Student: The target is a type II toxin-antitoxin system RelE/ParE family toxin from Maricaulis.

Target sequence: MKVVRLSSFDRNARKAGVTEGLVADLARRLVEDPTVGDVIKGTGGVRKIRFALPGRGRSGGGRAIYLALVVEETIFLILAYKKASQEDLTAEQKKRIRALVEELKR

Starting binder: MTELKEPSYQPLSDFVFELFKKKYPNSPVFVSIELNILDKIEKSSSKEVTVTLNVFDTISGKRYRITITFDKEKKGDKYKYIAKSYKIVEVSQ

This is the structural model for those sequences.
């Protein structure tokens, strides 16, 4: 099972304060069970998973958006964000993600 | 040297993982792929295309930069991409 970090994930993970150690922990969880996250409707099979963010403010957990292609043995990390910054993907984000999913499956 | 089957996310990620595993067979790794890197490969007018990708070893925490040079060989209406050389360099944080 391969894990591929898209530049959008790296950019947003940095904004959300997601460390490389947290990304490694997330990747291990996803390799063990690629279906652990909840499917996001309208995205072509993209899932959302929670993970803990360290912080003094109890600002709470992080969210990661990923696509698991089990047959291809590949997981794409698409986005990361703080729960406090965004609860759900917007309709515009879902449209962009659906288009990206078609490229990732090619 | 091996052939890149298609300039798309899956074949490129497979190719990079295989190259990295040859040198570091026991390390789980991540590959960072820029969204526009495939366009750079396809749209290059040069007979040689060089791409650079970041690789992260999840156990050691080490970061690597892999640079691959492909020969673009015309085959009918399509191009065939043959890895001519590659270089893996550990980078500081």
């Amino acid at each position: 099972m391969k894990v591929v970090r898209l530049s959008s994930f790296d950019r947003n993970a940095r904004k959300a304060g997601v460390t490389e150690g947290l990304v490694a922990d997330l990747a291990r969880r996803l390799v063990e069970d690629p279906t652990v996250g909840d499917v996001i409707k309208g995205t072509g099979g993209v899932r959302k998973i929670r993970f803990a963010l360290p912080g003094r403010g109890r600002s709470g957990g992080g969210r990661a958006i990923y696509l698991a292609l089990v047959v291809e043995e590949t997981i794409f990390l698409i986005l990361a964000y703080k729960k406090a910054s965004q609860e759900d993907l917007t309709a515009e984000q879902k449209k962009r993600i659906r288009a990206l999913v078609e490229e990732l499956k090619r | 040297m091996t052939e890149l089957k298609e300039p798309s996310y899956q074949p490129l990620s497979d190719f990079v993982f295989e190259l990295f595993k040859k040198k570091y067979p026991n390390s789980p790794v991540f590959v960072s792929i820029e969204l526009n890197i495939l366009d750079k490969i396809e749209k290059s007018s040069s007979k040689e295309v060089t791409v650079t990708l970041n690789v992260f070893d999840t156990i050691s925490g080490k970061r690597y930069r892999i640079t691959i040079t492909f020969d673009k060989e015309k085959k009918g209406d399509k191009y065939k991409y043959i890895a001519k050389s590659y270089k893996i360099v550990e980078v500081s944080q």

Tutor: Every structure and binding effect we discuss is a computed prediction, and none is measured.

Student: Suppose the binder carries Y9N and F30W. Is it a poorer binder?

Tutor: Yes, it is predicted to be poorer. Neither design settles into a reliable pose, so contacts cannot tell us why. The start remains the baseline.

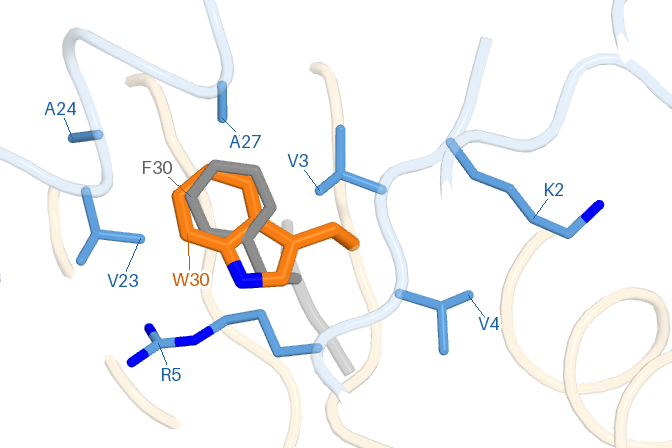
The binder's F30W near target V3, R5 and A27, with the old side chain gray, the new one orange and target residues blue. These views use one predicted model apiece and draw its polar contacts as dashes; some don't hold up in repeat predictions, and the text doesn't count them.

Student: Do F30I and E34D strengthen its hold on the target?

Tutor: Yes, predicted binding strengthens greatly, and this becomes the baseline. A defined pose appears, with I30, on the binder's first strand, resting against target V3, R5 and A27, and loop residue D34 grazing target S7. Compact, branched isoleucine may suit that largely nonpolar patch, though the swaps share the credit.

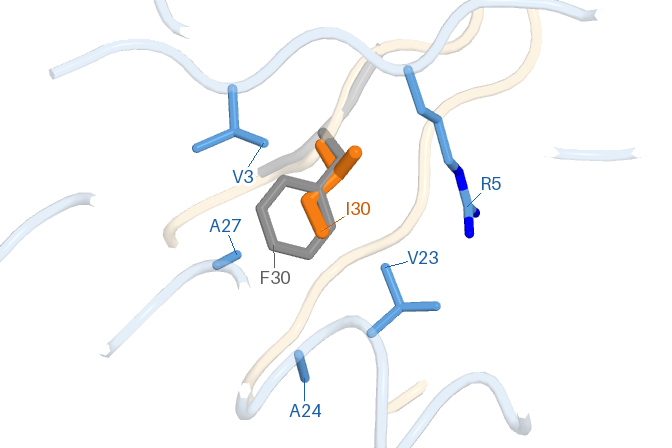
F30I beside target V3, R5 and A27.

Student: Does the F17R, I33R variant show enhanced affinity?

Tutor: No, predicted affinity is greatly diminished, with no dependable pose. In the baseline, F17 on the first helix covers target K2, V3 and V4, while strand residue I33 meets V4 and forms backbone hydrogen bonds with R5 and S7. Charged arginines probably suit that greasy contact badly.

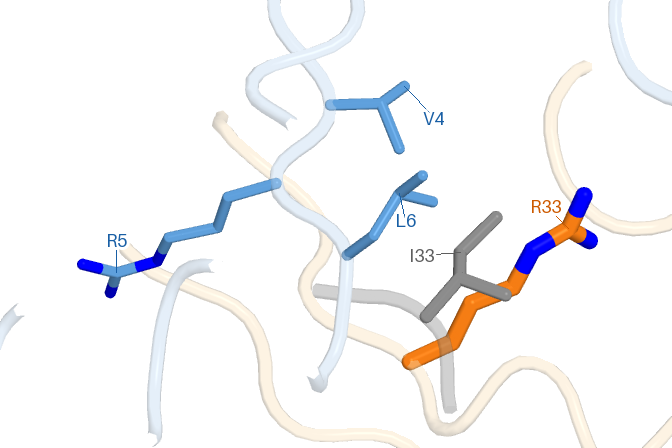
I33R overlaid on the earlier pose, near target V4, R5 and L6.

Student: Were the binder to carry S32W, how would it fare?

Tutor: Likely far worse. Strand residue S32 hydrogen-bonds to target R5, whereas tryptophan only leans against it. Binder Y9 trades target E103 for L6 and D34 closes on S7, but F17 loses V3 and V4, suggesting the bulky ring disturbs the fit.

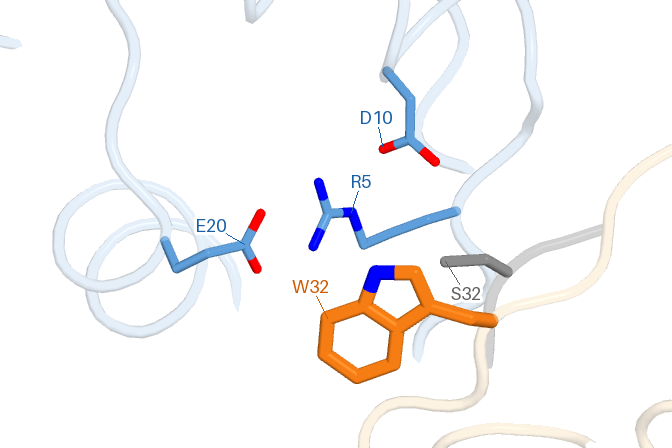
S32W with target R5, D10 and E20.

Student: Is binding enhanced by I30F with D34S?

Tutor: No, it is predicted to fall sharply. The pose becomes uncertain, leaving no trustworthy replacement for I30's contacts with target V3, R5 and A27 or D34's brush with S7. Phenylalanine may fit poorly, but serine could contribute too.

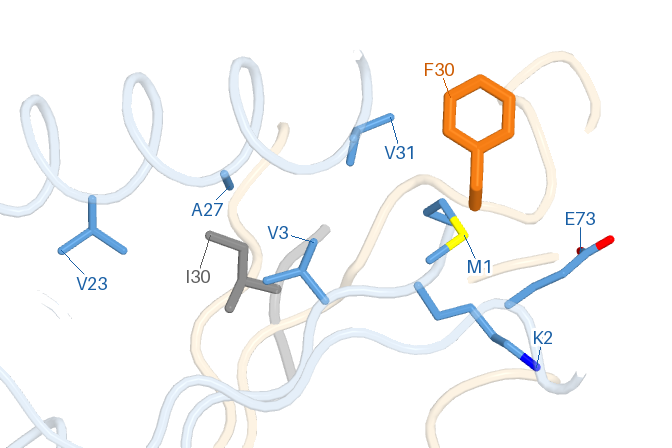
I30F overlaid on the earlier pose, near target V3, V23 and A27.

Student: Suppose we have Q10V and S85G. Does the binder get poorer?

Tutor: No, it is predicted to be better, and both swaps join the baseline. In the first helix, V10 keeps Q10's contacts with target E72 and F76 but gives up a hydrogen bond to L104's backbone. Binder S8 gains one to the backbone of R106. Valine plausibly suits the nonpolar F76, although strand position 85, with no lasting target contact either way, could act indirectly.

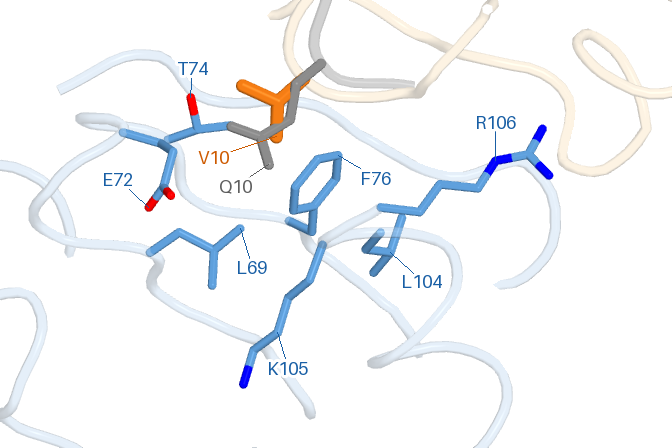
Q10V among target E72, F76, L104 and R106.

Student: Does V10F strengthen the hold?

Tutor: No, modelled binding gets weaker. The ring adds target L69, T74 and L104 to valine's E72 and F76, yet hydrogen bonds from binder S8 to target R106 and binder L35 to target S7 vanish. The extra bulk may ease neighbouring parts of the interface apart.

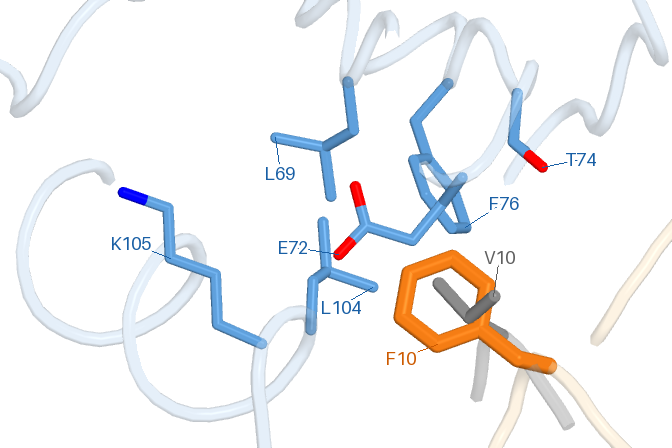
V10F among target L69, E72, T74, F76 and L104.

Student: Does I33R alone enhance affinity?

Tutor: No, computed affinity is greatly diminished and the pose is unresolved. So this swap is damaging even with F17 intact, probably because it puts a charge where isoleucine nestles against target V4, beside the backbone bonds to R5 and S7.

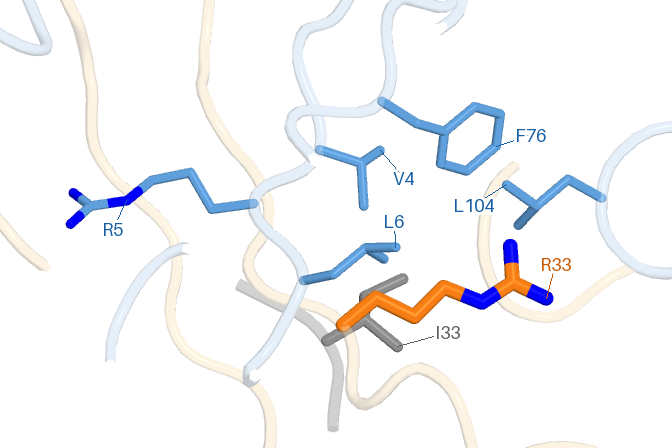
I33R near target V4, R5 and L6.

Student: How would the binder fare with F17Y and F56Y?

Tutor: Likely far worse than the baseline. Position 56, on the second strand, meets target E20 with either ring. Y17, however, retains only target K2, losing V3 and V4. I suspect its hydroxyl is unwelcome beside the valines, but the swaps are not separated.

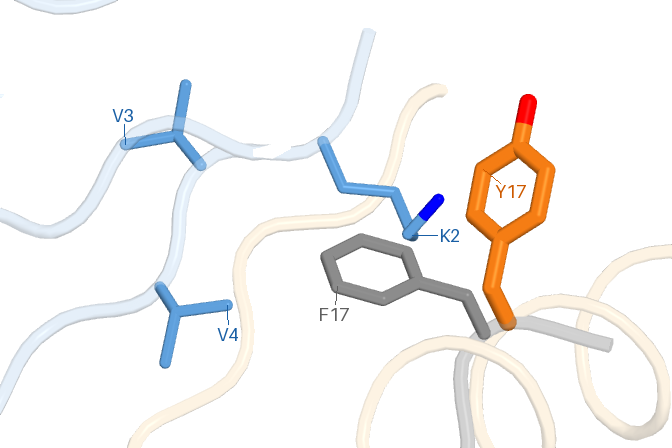
F17Y with target K2, V3 and V4.

Student: Is binding enhanced by F56Q and R63Y?

Tutor: No, it is essentially unaltered in the prediction, so the baseline stays. Q56 leaves target E20 and hydrogen-bonds to R5. On the third strand, Y63 replaces arginine's salt bridge to E20 with a hydrogen bond and close contact. Binder I30 gains target V23 while F17 loses V4. These exchanges may cancel out.

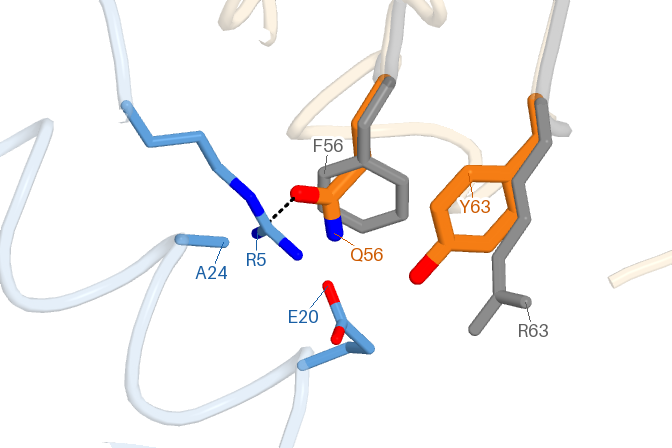
F56Q and R63Y with target R5, E20 and A24.

Student: Suppose I33T is present. Is the binder poorer?

Tutor: Yes, far poorer by prediction. Threonine keeps the backbone bonds to target R5 and S7 but loses the contact with V4. Binder F17 also loses V4, and L35 its bond to S7. Threonine is branched too, so isoleucine's larger, wholly nonpolar side chain seems to be what matters.

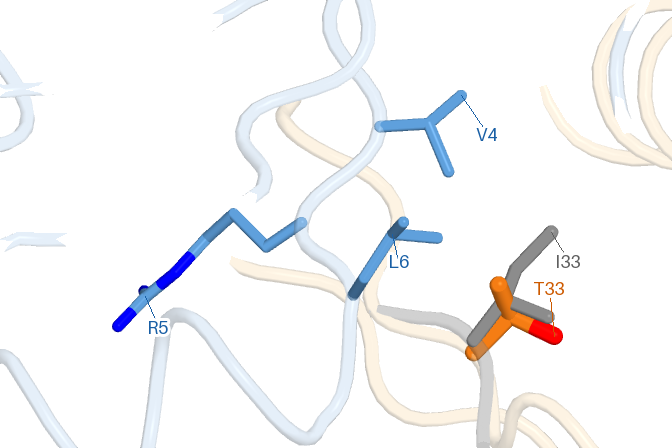
I33T beside target V4, R5 and L6.

Student: Does D14E strengthen the hold?

Tutor: No, predicted binding stays roughly where it is, and we keep D14. This helix residue forms a salt bridge with target K2, while the longer glutamate simply lies against the lysine. That bridge appears replaceable.

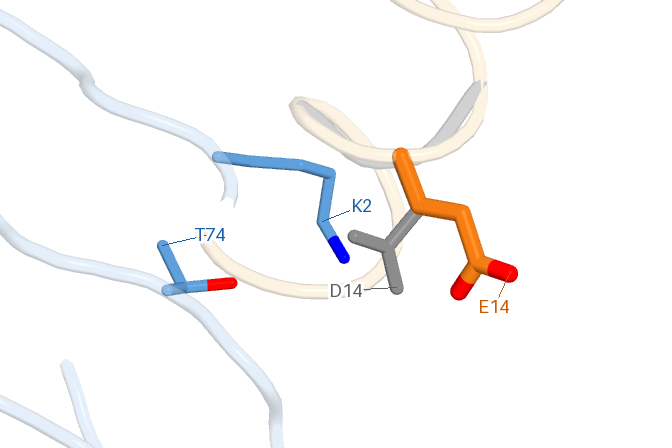
D14E with target K2 and T74.

Student: Does the I30Y, S32Q variant show enhanced affinity?

Tutor: No, expected affinity drops steeply. Y30 spreads further, onto target V23 and A24, and Q32 hydrogen-bonds to target D10 instead of R5. Binder F56 gains R5, but F17 loses V3 and V4, and P7 loses its backbone bond to R106. Either larger side chain might be unseating the binder.

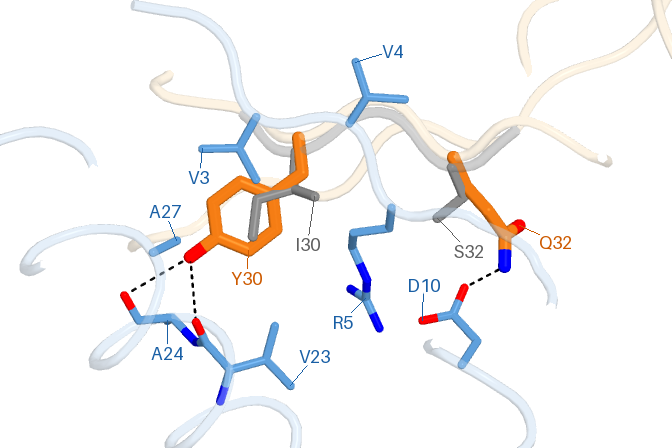
I30Y and S32Q with target V3, R5, D10, V23 and A27.

Student: Were the binder to carry F17D, how would it do?

Tutor: Likely far worse, with no convincing pose. Aspartate might seem a partner for target K2, but it presumably cannot replace the ring's nonpolar cover over that lysine's stem, V3 and V4.

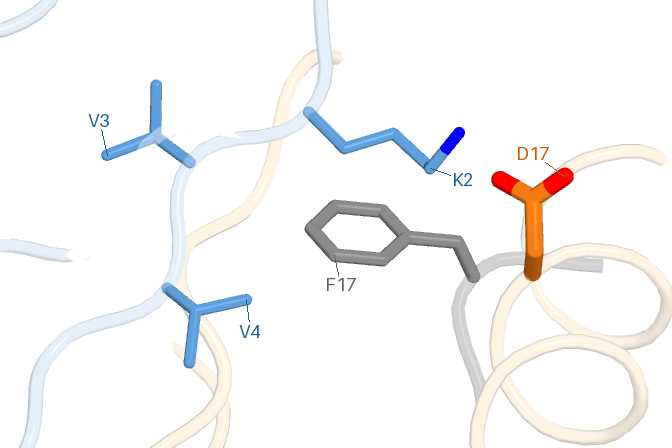
F17D overlaid on the earlier pose, near target K2, V3 and V4.

Student: Is binding enhanced by Y9M?

Tutor: Yes, predicted binding is enhanced, giving a new baseline. In the first helix, M9 keeps tyrosine's contacts with target F76 and L104 and drops E103. Flexible methionine may settle better against those nonpolar residues. The contacts alone don't explain the gain, since binder P7 loses its bond to R106, F17 its contact with V4, and I33 its bond to S7.

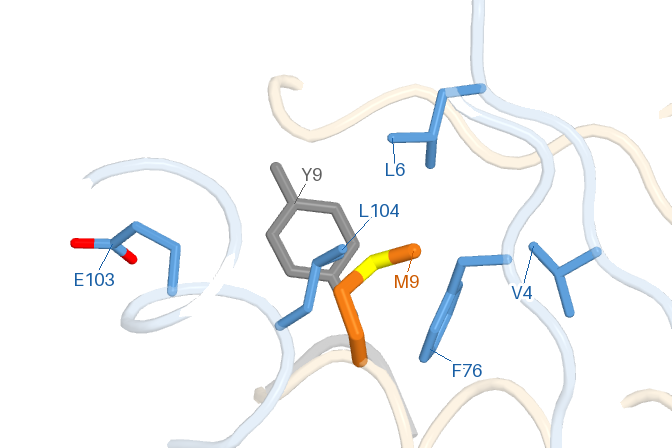
Y9M among target F76, E103 and L104.

Student: Suppose we add S8D and I59Y. Is the binder poorer?

Tutor: No, it is predicted to be about as good, and neither loop swap is kept. D8 lies against target R106 and forms a salt bridge, replacing serine's bond to its backbone, perhaps an even trade. I59 only skims target R28, and Y59 finds no consistent partner.

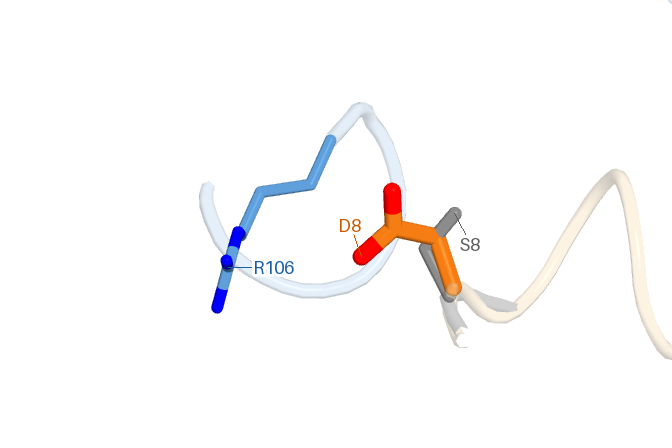
S8D with target R106.

Student: Do S13N and V29H strengthen the hold?

Tutor: No, computed binding weakens. Helix residue S13 lightly touches target K2, V4 and F76, whereas N13 presses on V4. Strand position 29 grazes V3 either way. Binder I30 trades A27 for V4, and V31 loses its backbone bond to V3, so either swap may be nudging the paired strands out of line.

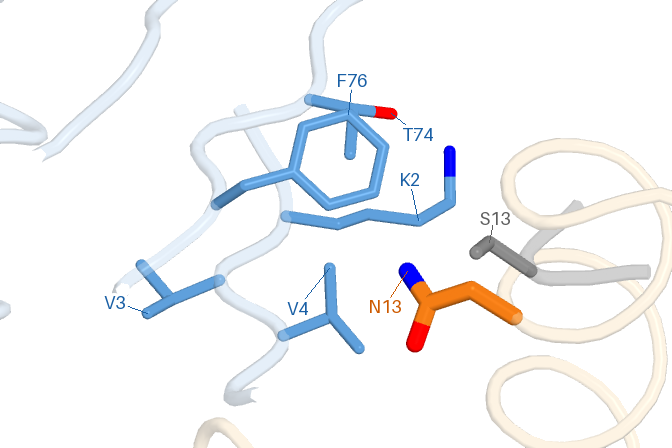
S13N near target K2, V4 and F76.

Student: Does the I30E, V31P variant enhance affinity?

Tutor: No, predicted affinity is far lower and no reliable pose remains. Glutamate brings charge to I30's site among target V3, R5, V23 and A27. Proline lacks the backbone NH that V31 uses in pairing with target V3 and R5. Either could be responsible.

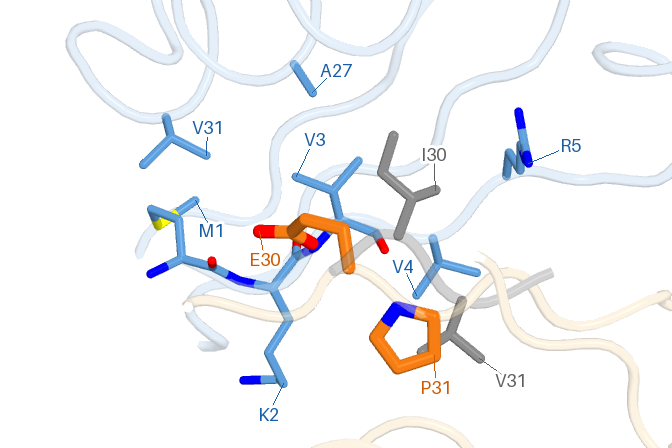
I30E and V31P overlaid on the earlier pose, near target V3, R5 and A27.

Student: How would the binder fare with F17Y and I30F?

Tutor: Likely far worse than the baseline. F30 adds target A24 to isoleucine's contacts, but Y17 loses V3 and keeps only K2. The pose shifts, and binder S32 loses its bond to R5. Both larger side chains may crowd the region around V3, though their effects cannot be separated.

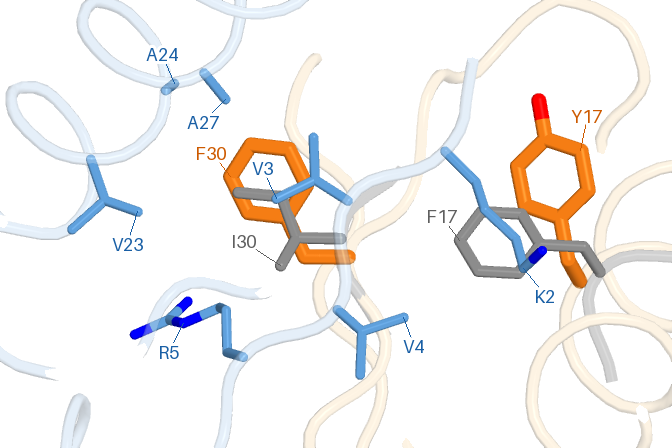
I30F and F17Y with target K2, V3, R5, V23 and A24.

Student: Which design is best overall?

Tutor: The one carrying Y9M, Q10V, F30I, E34D and S85G. It has a confidently modelled interface and is predicted to bind far better than the start.

Final binder: MTELKEPSMVPLSDFVFELFKKKYPNSPVIVSIDLNILDKIEKSSSKEVTVTLNVFDTISGKRYRITITFDKEKKGDKYKYIAKGYKIVEVSQ

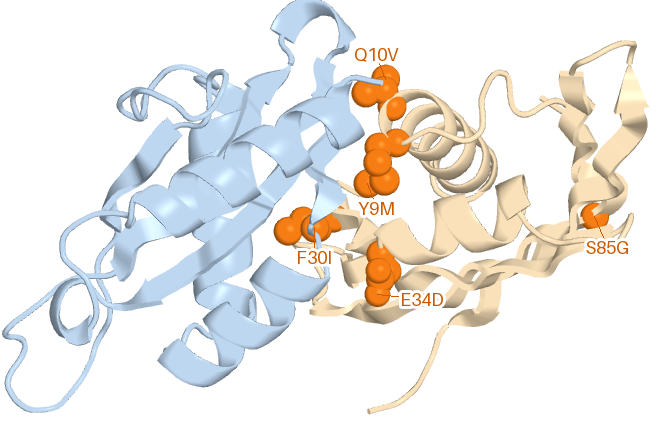
The final complex, with the target pale blue, the binder pale orange and side chains that differ from the start as orange spheres.

Student: So what does this target want from a binder?

Tutor: The predictions favor a binder strand paired with target V3 to R5 through the backbones of V31 and I33. Along it, they favor branched, nonpolar I30 against target V3, V23 and A27, small S32 bonding to R5, and hydrophobic I33 against V4. From the binder's helix, they favor F17 over target K2 and V3, with modest nonpolar M9 and V10 around F76.

Binder D34, L35 and T58 extend the interface to target S7, L100 and A24 respectively. Positions 8, 14, 56, 59 and 63 appear more tolerant, at least of the swaps tried.

The predictions argue against charged or polar side chains at 17 and 33, and large rings at 10 and 32. Less certainly, since other swaps accompany them, they disfavor aromatics or charge at 30 and proline at 31. A side chain that touches more of the target can still do worse when its neighbours lose their contacts.